A binder for this site on hydroxymyristoyl-ACP dehydratase from Christiangramia has to cover a stretch of beta sheet with very mixed chemistry. Lysines and an arginine share the surface with glutamates, asparagines and a few hydrophobic side chains, so covering the greasy parts means finding partners for the polar groups beside them.

The target sequence: MVLKNFYEVIDTKIEDDKHCTTLKVNAEHEIFNGHFPGRPVTPGVVLMQLFKDEAERISKNQLQFVRGNNIKFTAVFDPTDCNELLLESNLEEAGDFFNLKGIAKNNNGIVLKISSLYHKL

The starting binder, a nanobody: QVQLQESGGGLVQAGGSLRLSCAVSGIAVSDSVLYWYRQAPGKQRELVAIIYIDGLTVYADSAKGRFTISRDNTKNTVYLQMDNLKPEDTAVYYCNAELDFPDYWGQGTQVTVSS

Modelled complex:
């Protein structure tokens, strides 16, 4: 994974048919370098990668991103404010594909809603 | 106000066919990703089929080759044509539109396949 040392999984459970995974994000990660106005901003593609990682963990498959249909960034995730991020995912197999519907949130609310399709490798 | 209304369920013998309909109001089906799900008693809801905005379709293994998702933009309706039905297809079938929070769901239509 390109984002080694970015986060660690600290808890995973299933509630109401969803996988709920809590991540602890490394606020000192190098991807936050270069934010001179004083606050790290997590790039959208990084947040999307967290869900691809989650889909691979849940399905126990290597996956290739095929498409995103509904990707909505609803707040900035600043790990220096709170370094925990909760991923709530519904992952469903359909033939050679997995469909993910996910919400990422922290103590300040939802930061990303995503729907994406992955192909099994 | 988005609303989805499923219809077309019923009792059918194994090997038979049904066409489910999902009438959509408040949005255009051409602008949404539409899903069919089903839930059998005592089981978790499972994905059956997806139709994307560009018309791409994806099917669960249990549906592939037997079920066809389609849409009619003029009638603002999504369909699930179910052929060669099996008793294990017995479930409540739901349509779902993916928009903002929360997703929109219909109330479901019962399909019962007798052996």
């Amino acid at each position: 994974m390109v984002l080694k040392n970015f986060y660690e999984v600290i808890d995973t459970k299933i509630e109401d048919d969803k996988h709920c995974t809590t991540l602890k994000v490394n606020a000192e990660h190098e991807i936050f370098n270069g934010h001179f106005p004083g606050r790290p901003v997590t790039p959208g593609v990084v947040l999307m990668q967290l869900f691809k990682d989650e889909a691979e963990r849940i399905s126990k498959n290597q996956l290739q991103f095929v498409r995103g249909n509904n990707i909505k960034f609803t707040a900035v995730f600043d790990p220096t404010d709170c370094n925990e991020l909760l991923l709530e995912s519904n992952l469903e197999e359909a033939g050679d594909f997995f469909n993910l519907k996910g919400i990422a949130k922290n103590n300040n609310g939802i930061v990303l809603k995503i729907s994406s399709l992955y192909h099994k490798l | 106000q988005v609303q989805l209304q499923e219809s077309g369920g019923g009792l059918v013998q194994a090997g038979g066919s049904l066409r489910l309909s999902c009438a959509v109001s408040g949005i255009a089906v051409s602008d949404s990703v539409l899903y069919w799900y089903r839930q059998a008693p005592g089981k978790q809801r499972e994905l059956v089929a997806i139709i994307y905005i560009d018309g791409l379709t994806v099917y669960a293994d249990s549906a592939k080759g037997r079920f066809t998702i389609s849409r009619d933009n003029t009638k603002n309706t999504v369909y699930l044509q179910m052929d060669n039905l099996k008793p294990e297809d017995t479930a409540v079938y739901y349509c779902n539109a993916e928009l903002d929070f929360p997703d929109y769901w219909g109330q479901g239509t019962q399909v019962t396949v007798s052996s």

Every structure and change in binding described here is a computational prediction rather than an experimental observation. Residues are numbered sequentially along each chain, not by an antibody scheme.

In the starting model, the binder's Asp54, Asp100 and Asp103 form salt bridges with the target's Arg67, Lys72 and Lys101, respectively. All three binding loops (CDR1, CDR2 and CDR3) touch the target, and framework residues Tyr37 and Leu47 meet its Glu92. Each design is made from and compared with the current lead, initially this nanobody.

The first design changes Tyr35 to His in CDR1 and Ile50 to Lys in CDR2, and predicted affinity is much lower. Tyr35 had rested against target Lys101 and hydrogen bonded to target Ser115, while Ile50 lay against target Asn99. No reliable complex emerges, but a new lysine near a basic surface is a plausible liability.

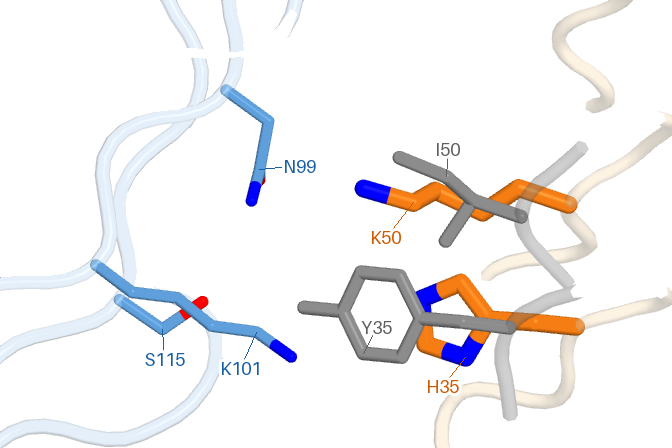
Tyr35 to His and Ile50 to Lys near target Asn99, Lys101 and Ser115, with old side chains gray, new ones orange and target residues blue. Throughout, dashed lines are the polar contacts of just the one model drawn; the text goes by what most predictions agree on, which may be fewer bonds.

Combining Val33 to Tyr, Tyr52 to Asp, Asp54 to Gln and Leu99 to Trp across the three loops gives a far poorer predicted binder. It gives up the salt bridge to target Arg67 and the Tyr52 ring, which covered target Arg67, Asn69 and Leu117. The model cannot place it with confidence, and no one substitution can be blamed.

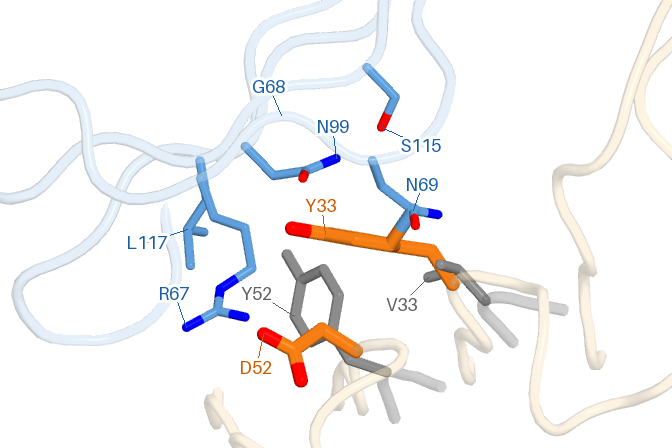
Tyr52 to Asp and Val33 to Tyr, with target Arg67, Asn69, Asn99 and Leu117.

With Asp54 to Gln and Tyr59 to Met, both in CDR2, the predicted effect is strongly negative, leaving no dependable structure. Tyr59 bonded to target Gly95 through its backbone, which methionine could also do, so the lost charge opposite target Arg67 is the more obvious suspect.

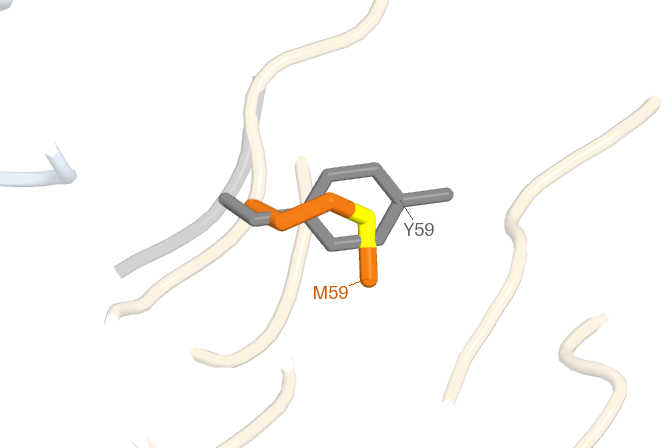
Tyr59 to Met, with no target residue near enough to draw.

In CDR3, Asp100 to Ile and Asp103 to Phe make predicted affinity much lower. Hydrophobic side chains cannot replace the salt bridges to target Lys72 and Lys101. The new arrangement is uncertain, but at least one of these aspartates seems to matter.

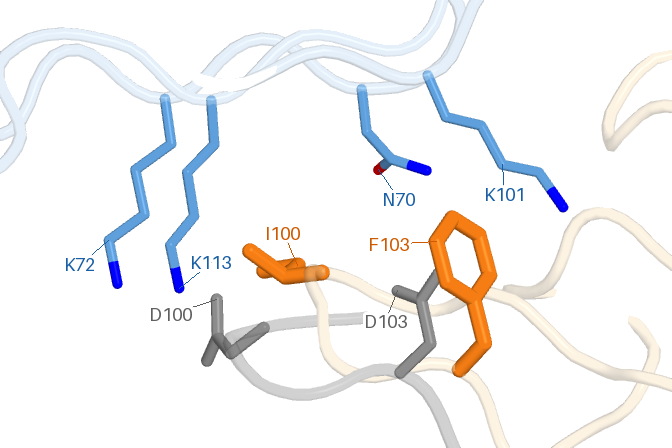
Asp100 to Ile and Asp103 to Phe beside target Asn70, Lys72, Lys101 and Lys113.

A design carrying Asp54 to Glu, Val58 to Ile, Leu99 to Tyr and Phe101 to Gln is expected to be a weaker binder. Glu54 keeps the bridge to target Arg67, Ile58 still meets target Phe97, and Tyr99 retains a backbone hydrogen bond to target Asn70. However, Gln101 only grazes target Lys113, where phenylalanine had packed. That may explain the decline, along with binder Asp100 and Leu56 losing contact with target Lys72 and Arg67.

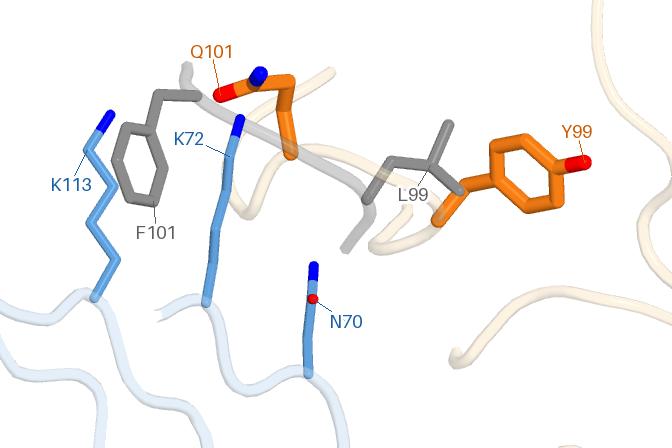
Phe101 to Gln and Leu99 to Tyr near target Asn70, Lys72 and Lys113, with the old binder superimposed on the new pose.

Changing Val58 to Tyr and Tyr59 to Glu has a large negative predicted effect. Tyrosine may be too bulky where Val58 met target Phe97, and glutamate may be unwelcome near target Glu93, though there is no trustworthy complex to check either idea against.

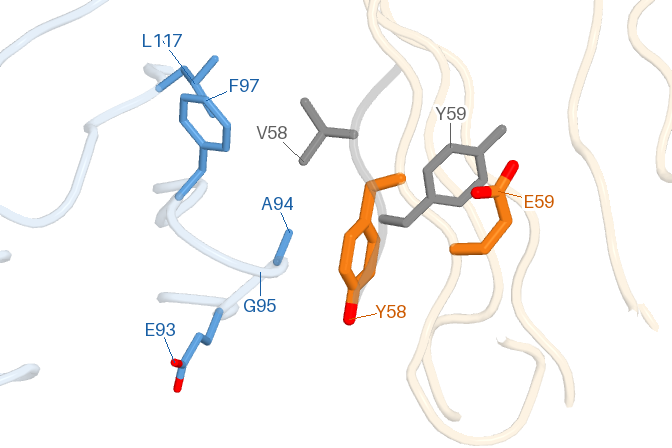
Val58 to Tyr and Tyr59 to Glu, with target Glu93, Ala94, Gly95 and Phe97.

Tyr35 to His, Ile53 to Ala, Asp54 to Gly and Tyr59 to Phe together yield a much poorer predicted binder. Its placement is unresolved. Ile53 had hardly touched the target, so the likelier costs are the Tyr35 contacts and the bridge to target Arg67.

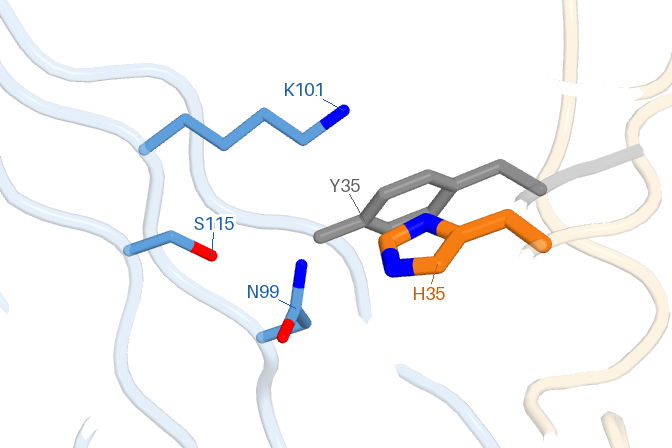
Tyr35 to His beside target Asn99, Lys101 and Ser115.

On its own, Tyr52 to Trp in CDR2 makes predicted affinity higher. The larger ring keeps target Arg67 and Leu117, trading the Asn69 contact and Asn99 hydrogen bond for packing against the target's Gly68, Ser115 and Ser116. Broader coverage of the sheet apparently outweighs the losses, which include the bridge from binder Asp100 to target Lys72. This becomes the current lead.

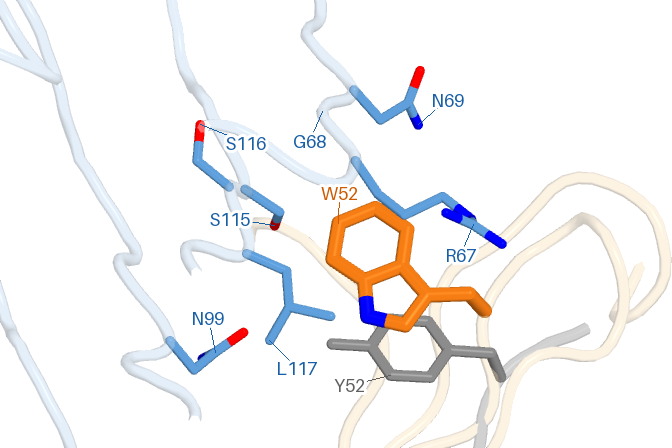
Tyr52 to Trp among target Arg67, Gly68, Asn69, Ser115 and Leu117.

Next come Tyr35 to Arg and Leu99 to Phe, and the modelled interface improves. Where Tyr35 lay against target Asn99 and Lys101, Arg35 hydrogen bonds to that asparagine, despite the lysine's like charge nearby. Phe99 exchanges leucine's contact with target Ile71 for a backbone hydrogen bond to target Asn70. Neither substitution can be credited alone, and both join Trp52 in the current lead.

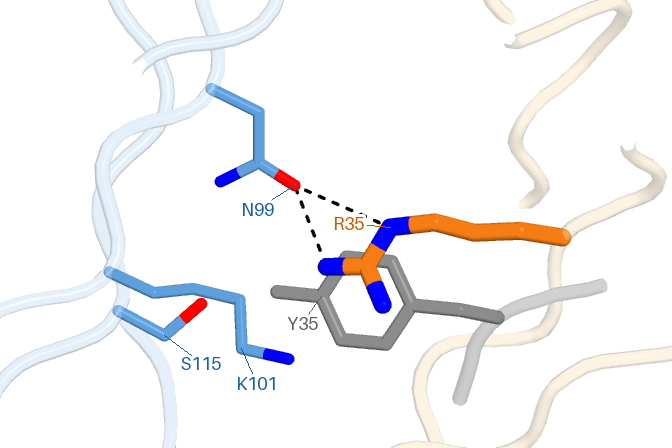
Tyr35 to Arg with target Asn99, Lys101 and Ser115.

The single substitution Asp54 to Trp has a negative predicted effect. Trp54 lies against target Arg67 and Leu117, but the salt bridge is gone and binder Trp52 loses its own contact with that arginine. The two large rings may be competing for one patch.

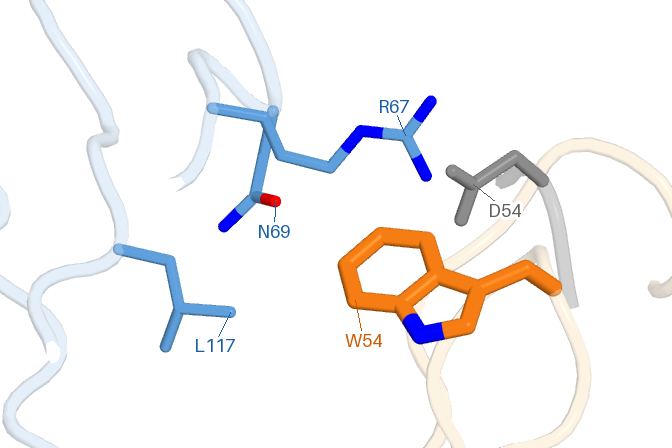
Asp54 to Trp near target Arg67, Asn69 and Leu117.

With Ile50 to Leu, Asp54 to Thr, Phe101 to Leu and Asp103 to Gly, the nanobody is expected to be a much weaker binder. It sheds the bridges to target Arg67 and Lys101, plus the ring that covered target Asn70, Lys113 and Ile114. Any of these could matter, and no convincing complex is found.

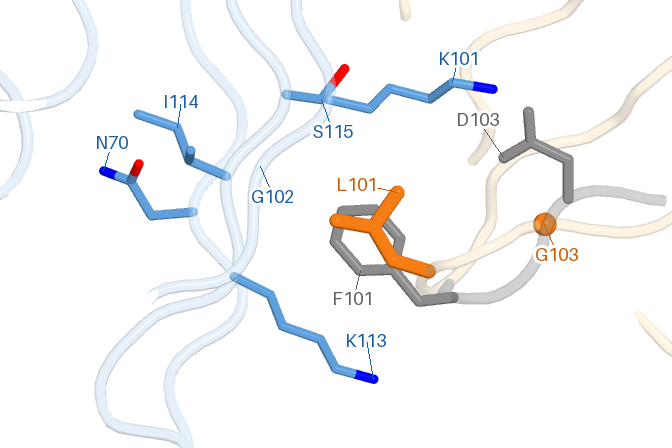
Phe101 to Leu and Asp103 to Gly, with target Asn70, Lys101, Lys113 and Ile114.

Trp52 to Met, Ile53 to Asn, Asp54 to Trp and Pro102 to Thr produce a better predicted binder. Met52 keeps only target Leu117 from the old ring's broad footprint, while Trp54 covers target Val66, Arg67 and Leu117 and hydrogen bonds to target Asn69. Asn53 adds a hydrogen bond to the Asn69 backbone, which isoleucine's side chain could not make. Binder Arg35 now pairs with target Glu92, and position 102 makes no lasting contact before or after. Since Trp54 alone was unfavorable, its benefit seems to depend on its neighbors, perhaps because flexible methionine leaves it room. All four substitutions enter the current lead.

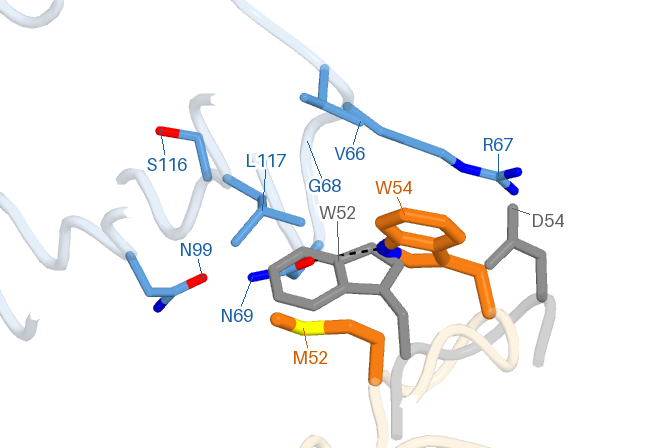
Trp52 to Met and Asp54 to Trp among target Val66, Arg67, Asn69 and Leu117.

After Trp54 to Gln and Asp103 to Thr, the modelled interface deteriorates sharply. Gln54 holds none of the tryptophan's contacts, and Thr103 offers target Lys101 a hydrogen bond in place of a salt bridge. The nanobody shifts, separating its Arg35 from target Glu92.

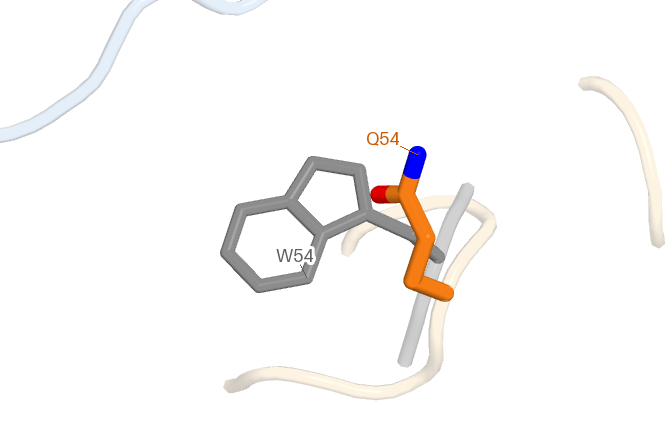
Trp54 to Gln, with the old binder superimposed on the new pose and no target residue near enough to draw.

Pairing Asn53 to Leu with Leu56 to Ile makes predicted affinity far lower. Leucine's side chain cannot hydrogen bond to the backbone of target Asn69 and only brushes that residue. Position 56 moves from target Phe97 to Arg67 as the binder changes position. Either substitution could be unsettling CDR2.

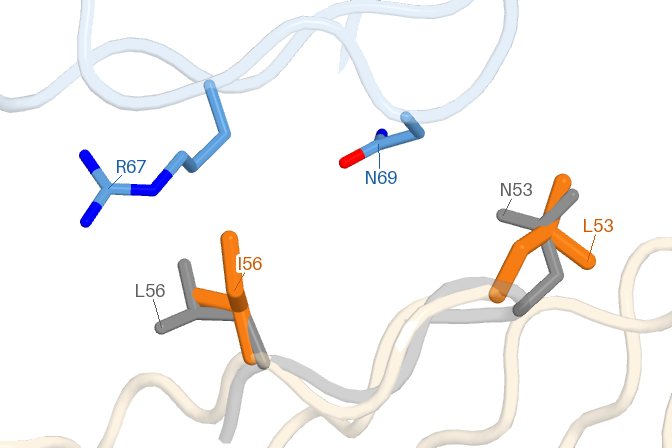
Asn53 to Leu and Leu56 to Ile near target Arg67 and Asn69, with the old binder overlaid on the new pose.

Arg35 to Tyr, Met52 to Phe, Trp54 to Asp and Leu56 to Glu give a poorer predicted binder. In a shifted complex, both new acids bridge to target Arg67, Phe52 meets target Arg67 and Asn69, and Tyr35 hydrogen bonds to that asparagine. These gains apparently do not repay the lost bridge to target Glu92 and the old CDR2 packing against target Val66, Phe97 and Leu117.

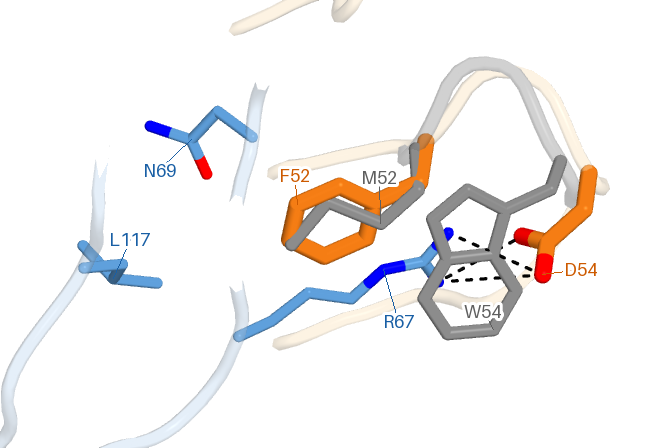
Trp54 to Asp and Met52 to Phe near target Arg67, Asn69 and Leu117, with the old binder overlaid on the new pose.

By itself, Trp54 to Gln has a strongly negative predicted effect. Glutamine finds no stable partner where the ring had covered target Val66, Arg67 and Leu117, and the whole binder moves. This isolates Trp54 as a likely anchor of the current lead.

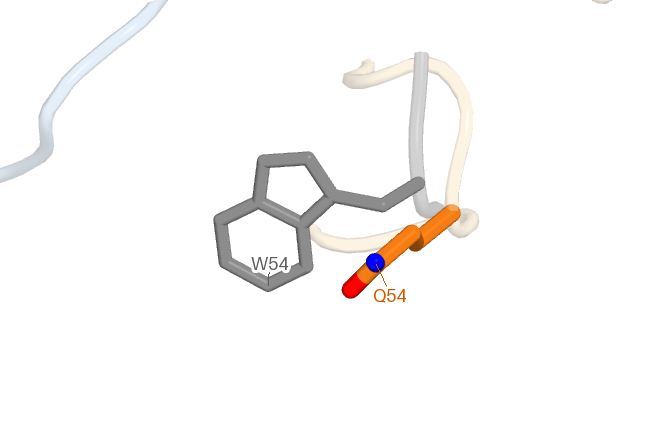
Trp54 to Gln, with the old binder overlaid on the new pose and no target residue within drawing range.

Changing Glu98 to Leu in CDR3 leaves predicted affinity lower. Glutamate lay against target Lys101 and hydrogen bonded to target Ser115, whereas leucine only skims them. The bridge from binder Asp100 to target Lys72 returns, but this spot seems to prefer a polar side chain.

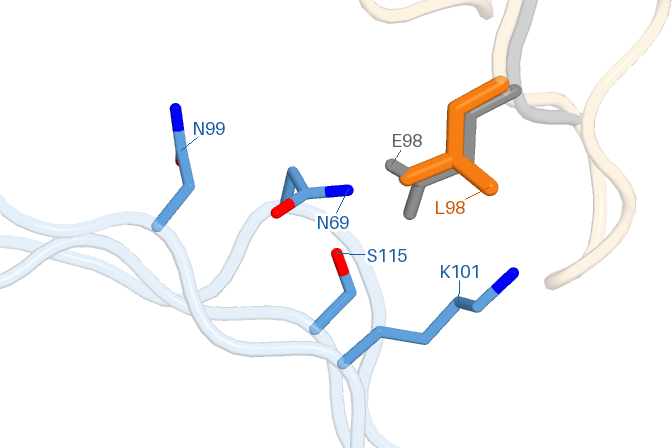
Glu98 to Leu with target Asn69, Asn99, Lys101 and Ser115.

With Arg35 to Tyr and Trp54 to Asp, the design is expected to be a far weaker binder. Both are starting residues, yet neither recovers its starting role in the shifted complex. Tyr35 hydrogen bonds to target Asn69, where arginine had paired with target Glu92, and Asp54 makes no lasting contact. Their usefulness apparently depends on the surrounding residues.

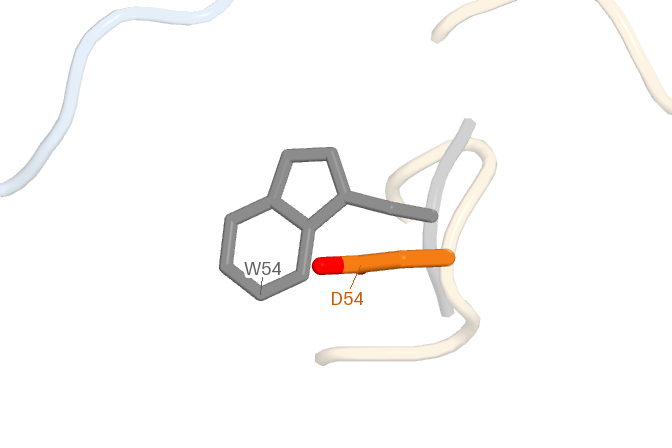
Trp54 to Asp, with the old binder superimposed on the new pose and no target residue close enough to show.

The best design overall carries Tyr35 to Arg, Tyr52 to Met, Ile53 to Asn, Asp54 to Trp, Leu99 to Phe and Pro102 to Thr. Its predicted affinity is much higher than the starting nanobody's, and its interface is modelled with confidence.

Its sequence: QVQLQESGGGLVQAGGSLRLSCAVSGIAVSDSVLRWYRQAPGKQRELVAIIMNWGLTVYADSAKGRFTISRDNTKNTVYLQMDNLKPEDTAVYYCNAEFDFTDYWGQGTQVTVSS

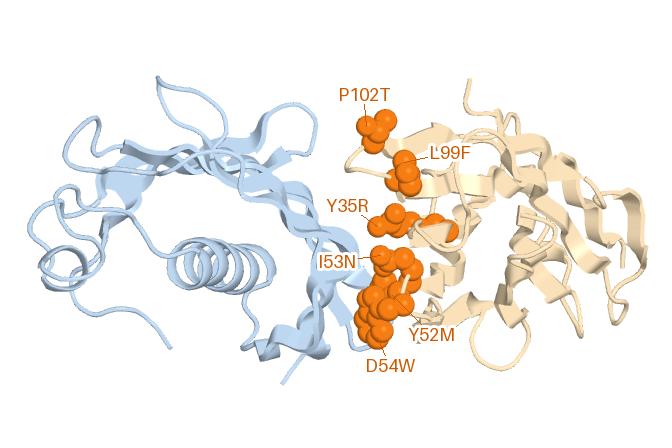
The whole final complex, with the target pale blue, the binder pale orange and side chains that differ from the start as orange spheres.

Against this target, the predictions favor a CDR2 whose residues fit together: tryptophan at 54 over target Val66, Arg67 and Leu117, accompanied by flexible methionine at 52 and an asparagine at 53 that bonds to target Asn69. Modest hydrophobic side chains at 56 and 58 cover target Phe97, while an aromatic ring at binder position 101 lies across target Ile71, Lys113 and Ile114. Polar partners complete the interface, with binder Arg35 and Tyr37 meeting target Glu92, and acids at 98 and 103 meeting target Ser115 and Lys101.

The predictions disfavor making the CDR3 acids hydrophobic, placing tryptophans at both 52 and 54, and putting a small or neutral polar residue at 54 that neither pairs with target Arg67 nor covers the patch around it.